Student: The target is a virulence factor domain-containing protein from Cellvibrionales, possibly just one domain of it: MQKIEVFWRDIPAQILVKSGRVRGKVLLTHRFQAAIDRAAMRAGKGSSDDYLQDWRRVTSTIEGEGSPQALAQQFADAVEAAYSDADIKQLVAAKGLRVASA

The starting binder is a nanobody, numbered sequentially along its chain: QVQLQESGGGLVQPGGSLRLSCTASESNVLVLDYGWYRQISGKERELVARIIGGKLFIDYSDSVKGRFTITRDNTKNTVYLQMNSLKRGDTAVYYCNAYPIGESGIPEIWGQGTQVTVSS

Co-folded model of the target and the binder:
């Protein structure tokens, strides 16, 4: 199985899990979507082309039990739990870029 | 594959209103940008309105500014065009487009269009 993490710069947005033709997809909650908008504004990414260029994916091979949708939800829940509102505020202030690994 | 389905076109009197809708075929797809374009008979397709990100940037053509409003509802993967104070010059086929994030790219996709006719 593969996990695909979708980011705008370093701000997470979506988790996908795929196994063969089966897909699970989970969007992160509104605070992440709003953070991406705010970070893009700070970065001067007001045009469609500039905004679209910074979307990226991280793909990894995973092992797990359950459906791709259930796994995608578990990974999304873990991301939601790992990011405080203060962490998101810091990402926004840094224009969507992680300043340093914790 | 994500497809767009448009609705809300039709015949309306000058000064009237219509609301167009465009829904992405998958409920859990992340759509990055939406746009509305129109093709007036005998002219090239032109931008009407677009919304980048959640509401990062909203752009209107000068001919519709103040009369049309683009909005999106991410829970329904739907973009709307509220068209007020319609004029005969707004008669056109209206197309939505979208940029859904794919597994390997960000393809641009188009609806098939919906006719808007403003006539008395």
């Amino acid at each position: 199985m593969q996990k695909i993490e979708v980011f705008w710069r370093d701000i997470p947005a979506q988790i996908l899990v795929k196994s063969g033709r089966v897909r699970g997809k989970v969007l992160l909650t509104h605070r992440f979507q709003a953070a991406i908008d705010r970070a893009a504004m700070r970065a001067g990414k007001g045009s469609s082309d500039d905004y679209l260029q910074d979307w990226r994916r991280v793909t990894s091979t995973i092992e797990g039990e359950g459906s791709p949708q259930a796994l995608a939800q578990q990974f999304a829940d873990a991301v939601e739990a790992a990011y405080s509102d203060a962490d998101i505020k810091q990402l926004v202030a840094a224009k969507g870029l992680r300043v340093a690994s914790a | 594959q994500v497809q767009l389905q448009e609705s809300g076109g039709g015949l309306v009197q000058p000064g009237g209103s219509l609301r167009l809708s465009c829904t992405a075929s998958e409920s859990n797809v992340l759509v990055l940008d939406y746009g509305w374009y129109r093709q007036i008979s005998g002219k090239e397709r032109e931008l009407v309105a677009r919304i980048i990100g959640g509401k990062l940037f909203i752009d209107y053509s000068d001919s519709v500014k103040g009369r049309f409003t683009i909005t999106r509802d991410n829970t329904k993967n739907t973009v709307y065009l509220q068209m007020n104070s319609l004029k005969r010059g707004d008669t056109a086929v209206y197309y939505c487009n979208a940029y859904p994030i794919g597994e390997s790219g960000i393809p641009e996709i188009w609806g098939q269009g919906t006719q808007v006719t403003v006539s008395s």

Where do they meet?

Tutor: The binder's CDR2 lies against a helical face bearing the target's Asp37, Ala40, Met41 and Tyr51. CDR1 and CDR3 reach the target's Leu52 and neighboring strands carrying Gln14, Lys18, Arg23, Trp55 and Arg57. Every structure and every effect on binding here comes from computation, with no experimental measurement. Each trial mutates the best binder so far, called the parent sequence, and is compared with it.

Student: What happens with N28G in CDR1 and G54L in CDR2?

Tutor: Predicted binding is improved, and both mutations enter the parent sequence. Gly28 gives up asparagine's contact with the target's Lys25 but keeps the backbone hydrogen bond to Gln14. Leu54 retains its backbone bond to the target's Asp37 and adds a side chain against His30, Gln33 and Ala34. Nearby, the binder's Leu56 gains a backbone bond to Asp37, though CDR3 sheds some packing. Covering more helix may help, but neither mutation is tested alone.

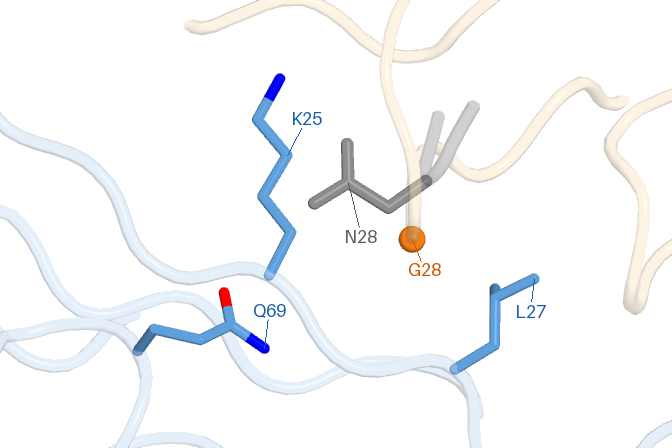
N28G with the target's Lys25, Leu27 and Gln69, showing the old side chain in gray, the new in orange and target residues in blue. These views use one predicted model apiece and draw its polar contacts as dashes; the description keeps to bonds found in a majority of the models.

Student: What about K55R, in CDR2?

Tutor: Computed binding goes down sharply. Lys55 makes a backbone hydrogen bond to the target's Asp37, whereas Arg55 only grazes that residue, and the binder's Leu54 loses touch with the target's His30. The charge is the same, so the bulkier guanidinium group may suit this loop poorly, although the contacts leave the size of the drop unexplained.

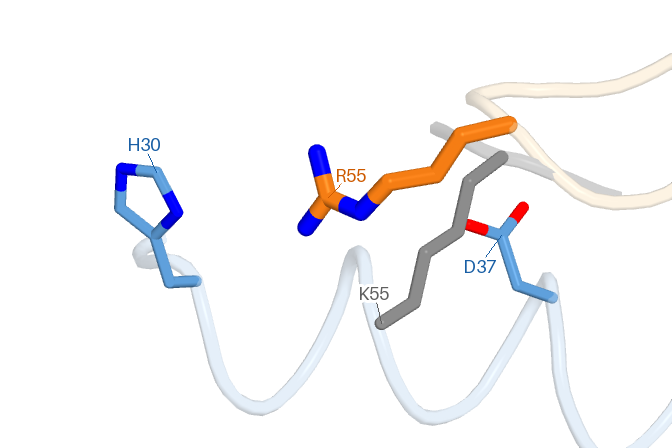
K55R with the target's His30 and Asp37.

Student: How does G53Y fare in the same loop?

Tutor: Predicted binding is essentially unchanged, so the parent sequence keeps glycine. Gly53 hardly reaches the target, while tyrosine lies against its Gln33, Ile36, Asp37, Tyr51 and Trp55. However, the binder's Ile52, Leu54 and Asn74 lose contacts with Ser48, His30 and Gln33, respectively. The ring's gains may be offset by disturbance of its neighbors.

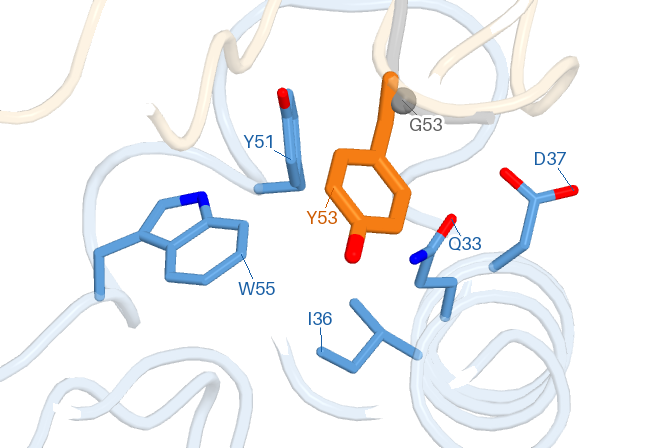
G53Y with the target's Gln33, Ile36, Asp37, Tyr51 and Trp55.

Student: And S27Y in CDR1 together with I52L in CDR2?

Tutor: The pair is computed to be strongly unfavorable. Ser27 only brushes the target's Lys25, and tyrosine finds no lasting partner. The binder's new Leu52 still meets the target's Ser48 and Tyr51 and adds its Leu52, but the binder's Leu56 stops packing against Asp37. Different branching could nudge CDR2, or the unpartnered ring could be responsible; this trial cannot separate them.

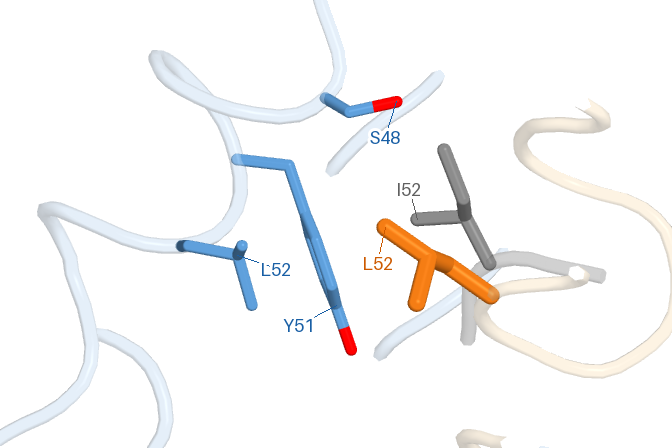
I52L with the target's Ser48, Tyr51 and Leu52.

Student: What does F57S do in CDR2?

Tutor: Computed binding goes up, and Ser57 joins the parent sequence. Phenylalanine rests on the target's loop of Lys45, Gly46 and Ser47, while serine just skims Gly46. Yet the binder's Ile52 now reaches Ser47, Leu56 reaches Gly46, and Tyr99 meets the target's Leu52, despite some losses at His30 and Gln33. Removing a large ring from a polar loop plausibly lets the neighbors settle closer.

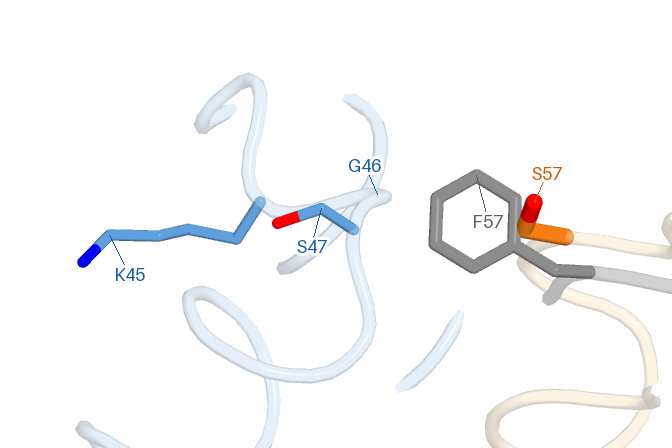
F57S with the target's Lys45, Gly46 and Ser47.

Student: What comes of L56P in CDR2 with S104Y in CDR3?

Tutor: Predicted binding is greatly reduced, and the variant cannot be placed reliably on the target. In the parent sequence, Leu56 hydrogen-bonds through its backbone to the target's Asp37 and nestles among Ala40, Met41, Gly46 and Tyr51, while Ser104 is only marginally near Arg57. Proline lacks both leucine's reach and a backbone NH, making it a reasonable suspect, but the tyrosine may contribute.

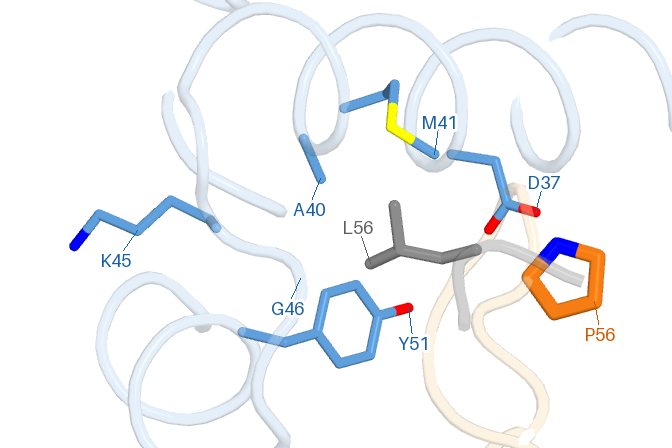
L56P laid onto the parent's pose, with the target's Asp37, Ala40, Met41, Lys45, Gly46 and Tyr51.

Student: How about L32I in CDR1 plus L54M in CDR2?

Tutor: Computed binding goes down. Ile32 keeps the contacts with the target's Leu52 and Trp55 and adds Tyr51. Met54 preserves the Gln33 contact and the backbone bond to Asp37, and also leans against Asp37. Elsewhere, the binder's Ile52 loses Ser47 and its Tyr99 loses the target's Leu52. Both replacements are hydrophobic, so shape may be the issue, though neither can be singled out.

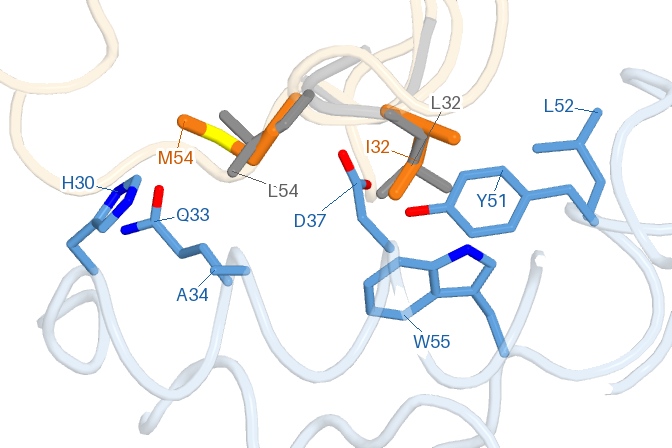
L54M and L32I with the target's His30, Gln33, Ala34, Asp37, Tyr51, Leu52 and Trp55.

Student: What if G53Y is combined with L56W?

Tutor: That combination is computed to be highly unfavorable. Tyr53 reaches the target's Ile36, Tyr51 and Trp55, and Trp56 covers much of leucine's patch, apart from Gly46. But the backbone bonds from binder positions 54, 55 and 56 to the target's Asp37 all disappear. Since G53Y alone is neutral in the earlier parent, the likely problem is tryptophan's bulk, alone or crowded by the tyrosine.

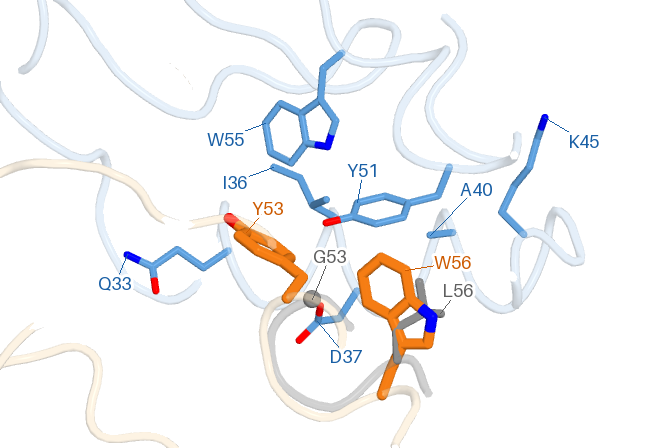
L56W and G53Y with the target's Gln33, Ile36, Asp37, Ala40, Lys45, Tyr51 and Trp55.

Student: And L56Q on its own?

Tutor: Predicted binding falls steeply, with no trustworthy arrangement of the complex, so there are no new contacts to read. Glutamine is roughly leucine's size but ends in a polar amide. The patch formed by the target's Ala40, Met41 and Tyr51 probably offers that amide little to make up for the water it would shed.

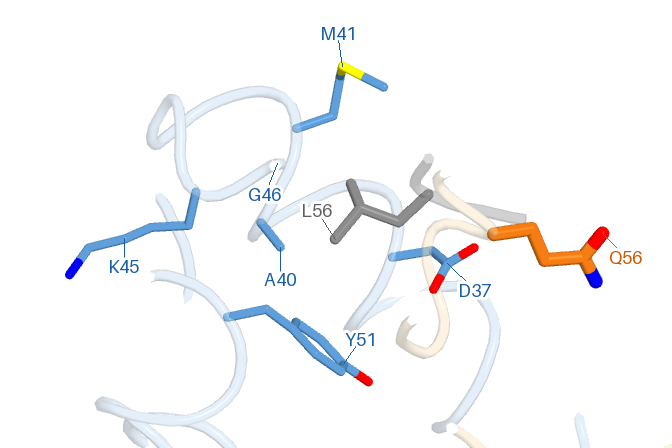
L56Q laid onto the parent's pose, with the target's Asp37, Ala40, Met41, Lys45, Gly46 and Tyr51.

Student: What is the effect of I101V, in CDR3?

Tutor: Predicted binding is reduced. In the current parent, Ile101 spans the target's Val6, Trp55 and Arg57, but valine, one carbon shorter, holds only Val6. The binder's Ile106 picks up Trp55, while its Glu103 loses Ile4. Isoleucine's extra reach appears useful for bridging these strand residues.

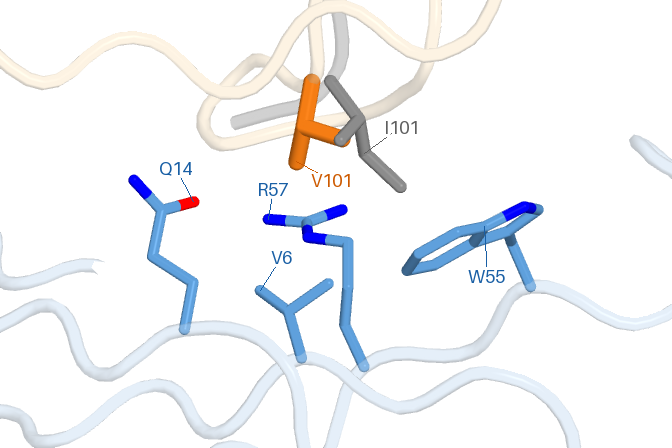
I101V with the target's Val6, Gln14, Trp55 and Arg57.

Student: How does L56V compare with the parent sequence?

Tutor: Computed binding goes down a long way. Valine still touches the target's Asp37, Ala40 and Met41, but misses Gly46 and Tyr51 and loses the backbone bond to Asp37. The binder's Glu103 also loses its backbone bond to Arg57. Taken with the other replacements, this suggests that position 56 needs leucine's length and shape as well as its hydrophobicity.

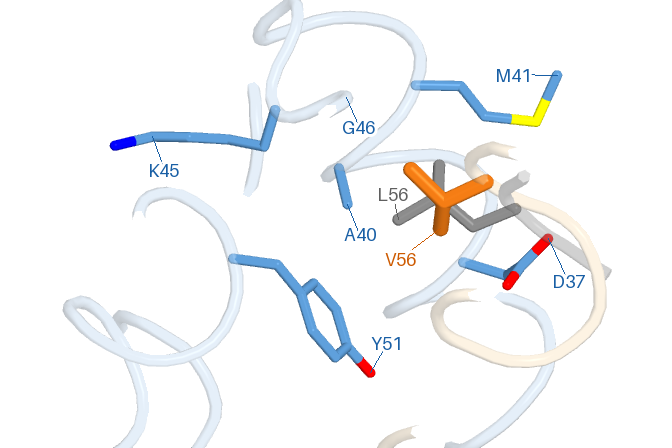
L56V with the target's Asp37, Ala40, Met41, Lys45, Gly46 and Tyr51.

Student: What about E103P, in CDR3?

Tutor: It is computed to be very unfavorable, and the binder's position becomes uncertain. Glu103 forms salt bridges with the target's Lys18 and Arg23, lies against Ile4 and makes a backbone hydrogen bond to Arg57. Proline removes the charge and constrains the backbone, and either could matter.

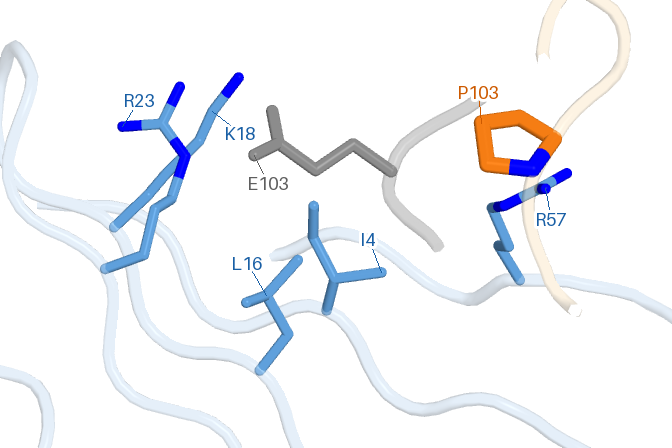
E103P laid onto the parent's pose, with the target's Ile4, Leu16, Lys18, Arg23 and Arg57.

Student: And E103M at the same position?

Tutor: Predicted binding is heavily reduced. Methionine keeps the backbone bond to the target's Arg57 and rests against Leu16 and Arg23, but cannot form salt bridges. The binder shifts, and its Ile101 and Gly105 lose their hold on Arg57. A negative charge beside the target's Lys18 and Arg23 seems to anchor CDR3 in a way that nonpolar contact cannot.

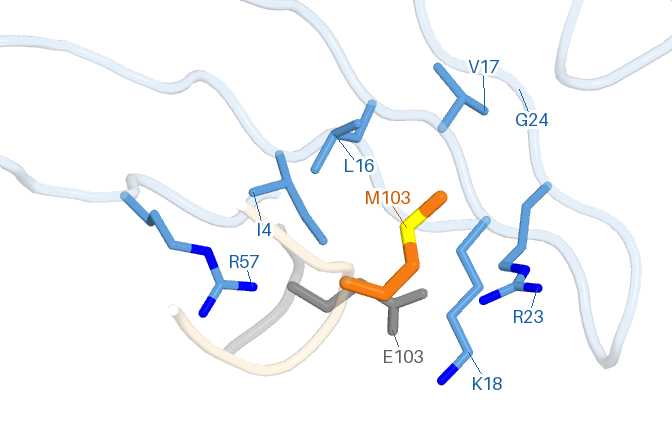
E103M with the target's Ile4, Leu16, Lys18, Arg23 and Arg57 among the residues shown.

Student: What happens with S104N and G105L, both in CDR3?

Tutor: Computed binding drops substantially. Asn104, like serine, stays at the fringe of the target's Arg57. Gly105 has a backbone hydrogen bond to that arginine, and leucine loses it with almost no contact in return. Glycine may permit a backbone shape that leucine resists, though the paired mutation leaves this unproven.

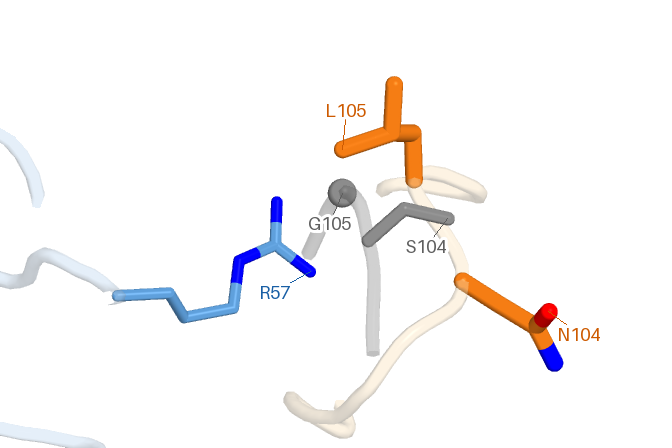
G105L and S104N with the target's Arg57.

Student: Back in CDR2, what does G53W do?

Tutor: Predicted binding is much reduced. Unlike glycine, tryptophan makes broad contact with the target's Gln33, Ile36, Asp37, Tyr51 and Trp55, and hydrogen-bonds to the Gln33 backbone. Meanwhile the binder's Ile52 loses Ser47 and Ser48, and Leu56 no longer presses against Asp37. Tyrosine alone breaks even here, so the larger ring may displace the loop more than its contacts can repay.

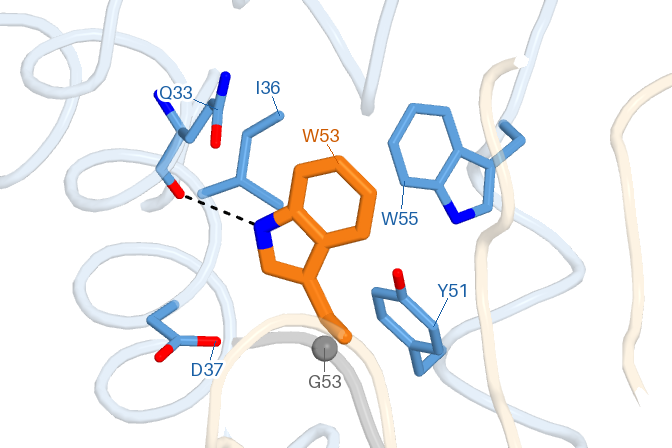
G53W with the target's Gln33, Ile36, Asp37, Tyr51 and Trp55.

Student: What about K55R and I101V together?

Tutor: Together they are computed to be strongly unfavorable, as fits their separate results. Val101 again keeps the target's Val6 while losing Trp55 and Arg57, and the binder's Glu103 loses Ile4. This time Arg55 retains its backbone bond to the target's Asp37, so loss of that bond may not be the whole reason arginine fares poorly.

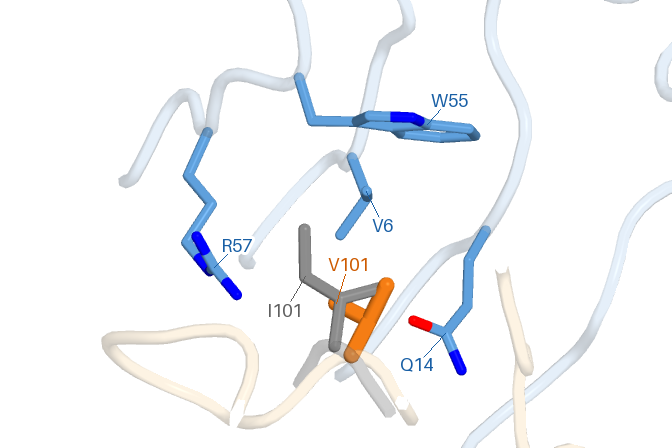
I101V with the target's Val6, Gln14, Trp55 and Arg57.

Student: How does E103D fare?

Tutor: Computed binding goes down, though less than with methionine or proline. Aspartate keeps the salt bridges to the target's Lys18 and Arg23, but loses glutamate's packing and its backbone bond to Arg57. The binder's Ser104 gains such a bond, while Ile101 loses Trp55 and Arg57. Perhaps the shorter side chain reaches its partners only by pulling the loop out of place.

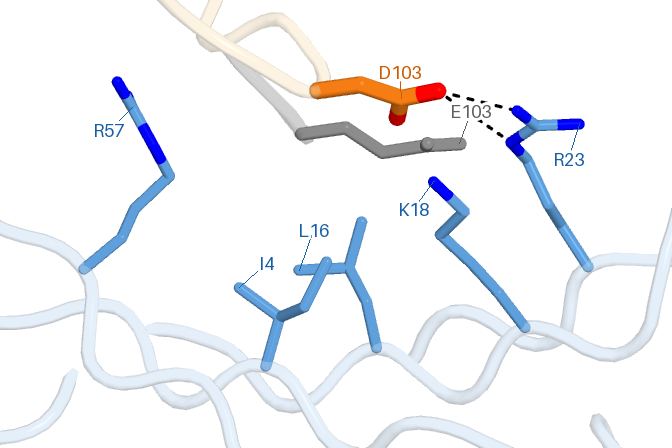
E103D with the target's Ile4, Leu16, Lys18, Arg23 and Arg57.

Student: And D33I, in CDR1?

Tutor: Predicted binding is improved, and the mutation is carried forward. Asp33 hydrogen-bonds to the target's Ser48; isoleucine trades that bond for close contact with Ser48 and the target's Leu52. Burying a carboxylate beside a leucine is costly, so a hydrophobic side chain probably suits this spot better.

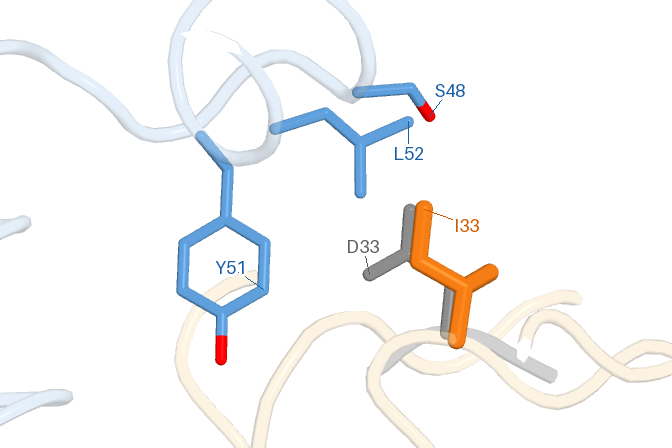
D33I with the target's Ser48, Tyr51 and Leu52.

Student: Which design is best overall?

Tutor: The one carrying N28G, D33I, G54L and F57S. Its predicted binding is greatly improved over the start, and its interface is modelled with confidence: QVQLQESGGGLVQPGGSLRLSCTASESGVLVLIYGWYRQISGKERELVARIIGLKLSIDYSDSVKGRFTITRDNTKNTVYLQMNSLKRGDTAVYYCNAYPIGESGIPEIWGQGTQVTVSS

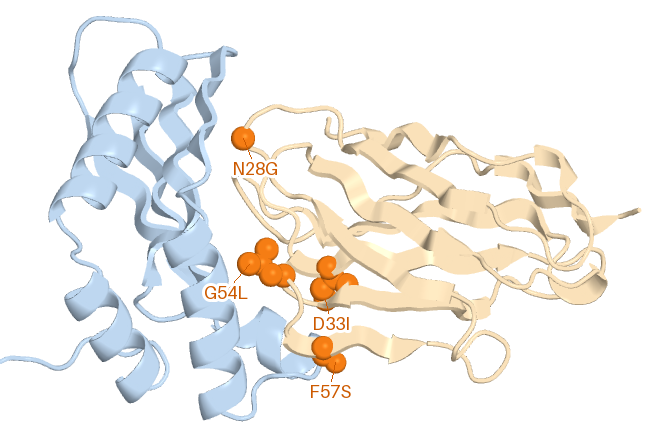
The final complex, with the target in pale blue, the binder in pale orange and side chains that differ from the start as orange spheres.

Student: So what does this target want from a binder?

Tutor: On the helical face, the predictions favor CDR2 backbone hydrogen bonds from positions 54 to 56 to the target's Asp37, with Leu56 fitted against Ala40, Met41 and Tyr51. They prefer lysine to arginine at binder position 55, and a small serine to phenylalanine at 57. A hydrophobic Ile33 suits the target's Leu52. Gly28 and Leu54 are supported only as a pair.

On the strands, they favor the binder's Ile101 spanning the target's Val6, Trp55 and Arg57, and Glu103 supplying both charge and length toward Lys18 and Arg23. The binder's Gly102, Glu103 and Gly105 hold Arg57 through backbone bonds.

They argue against polar, shorter or much bulkier residues at binder position 56, tryptophan at 53, valine at 101, and an uncharged or shortened side chain at 103. Added contacts seem to pay only when the neighboring residues stay well seated.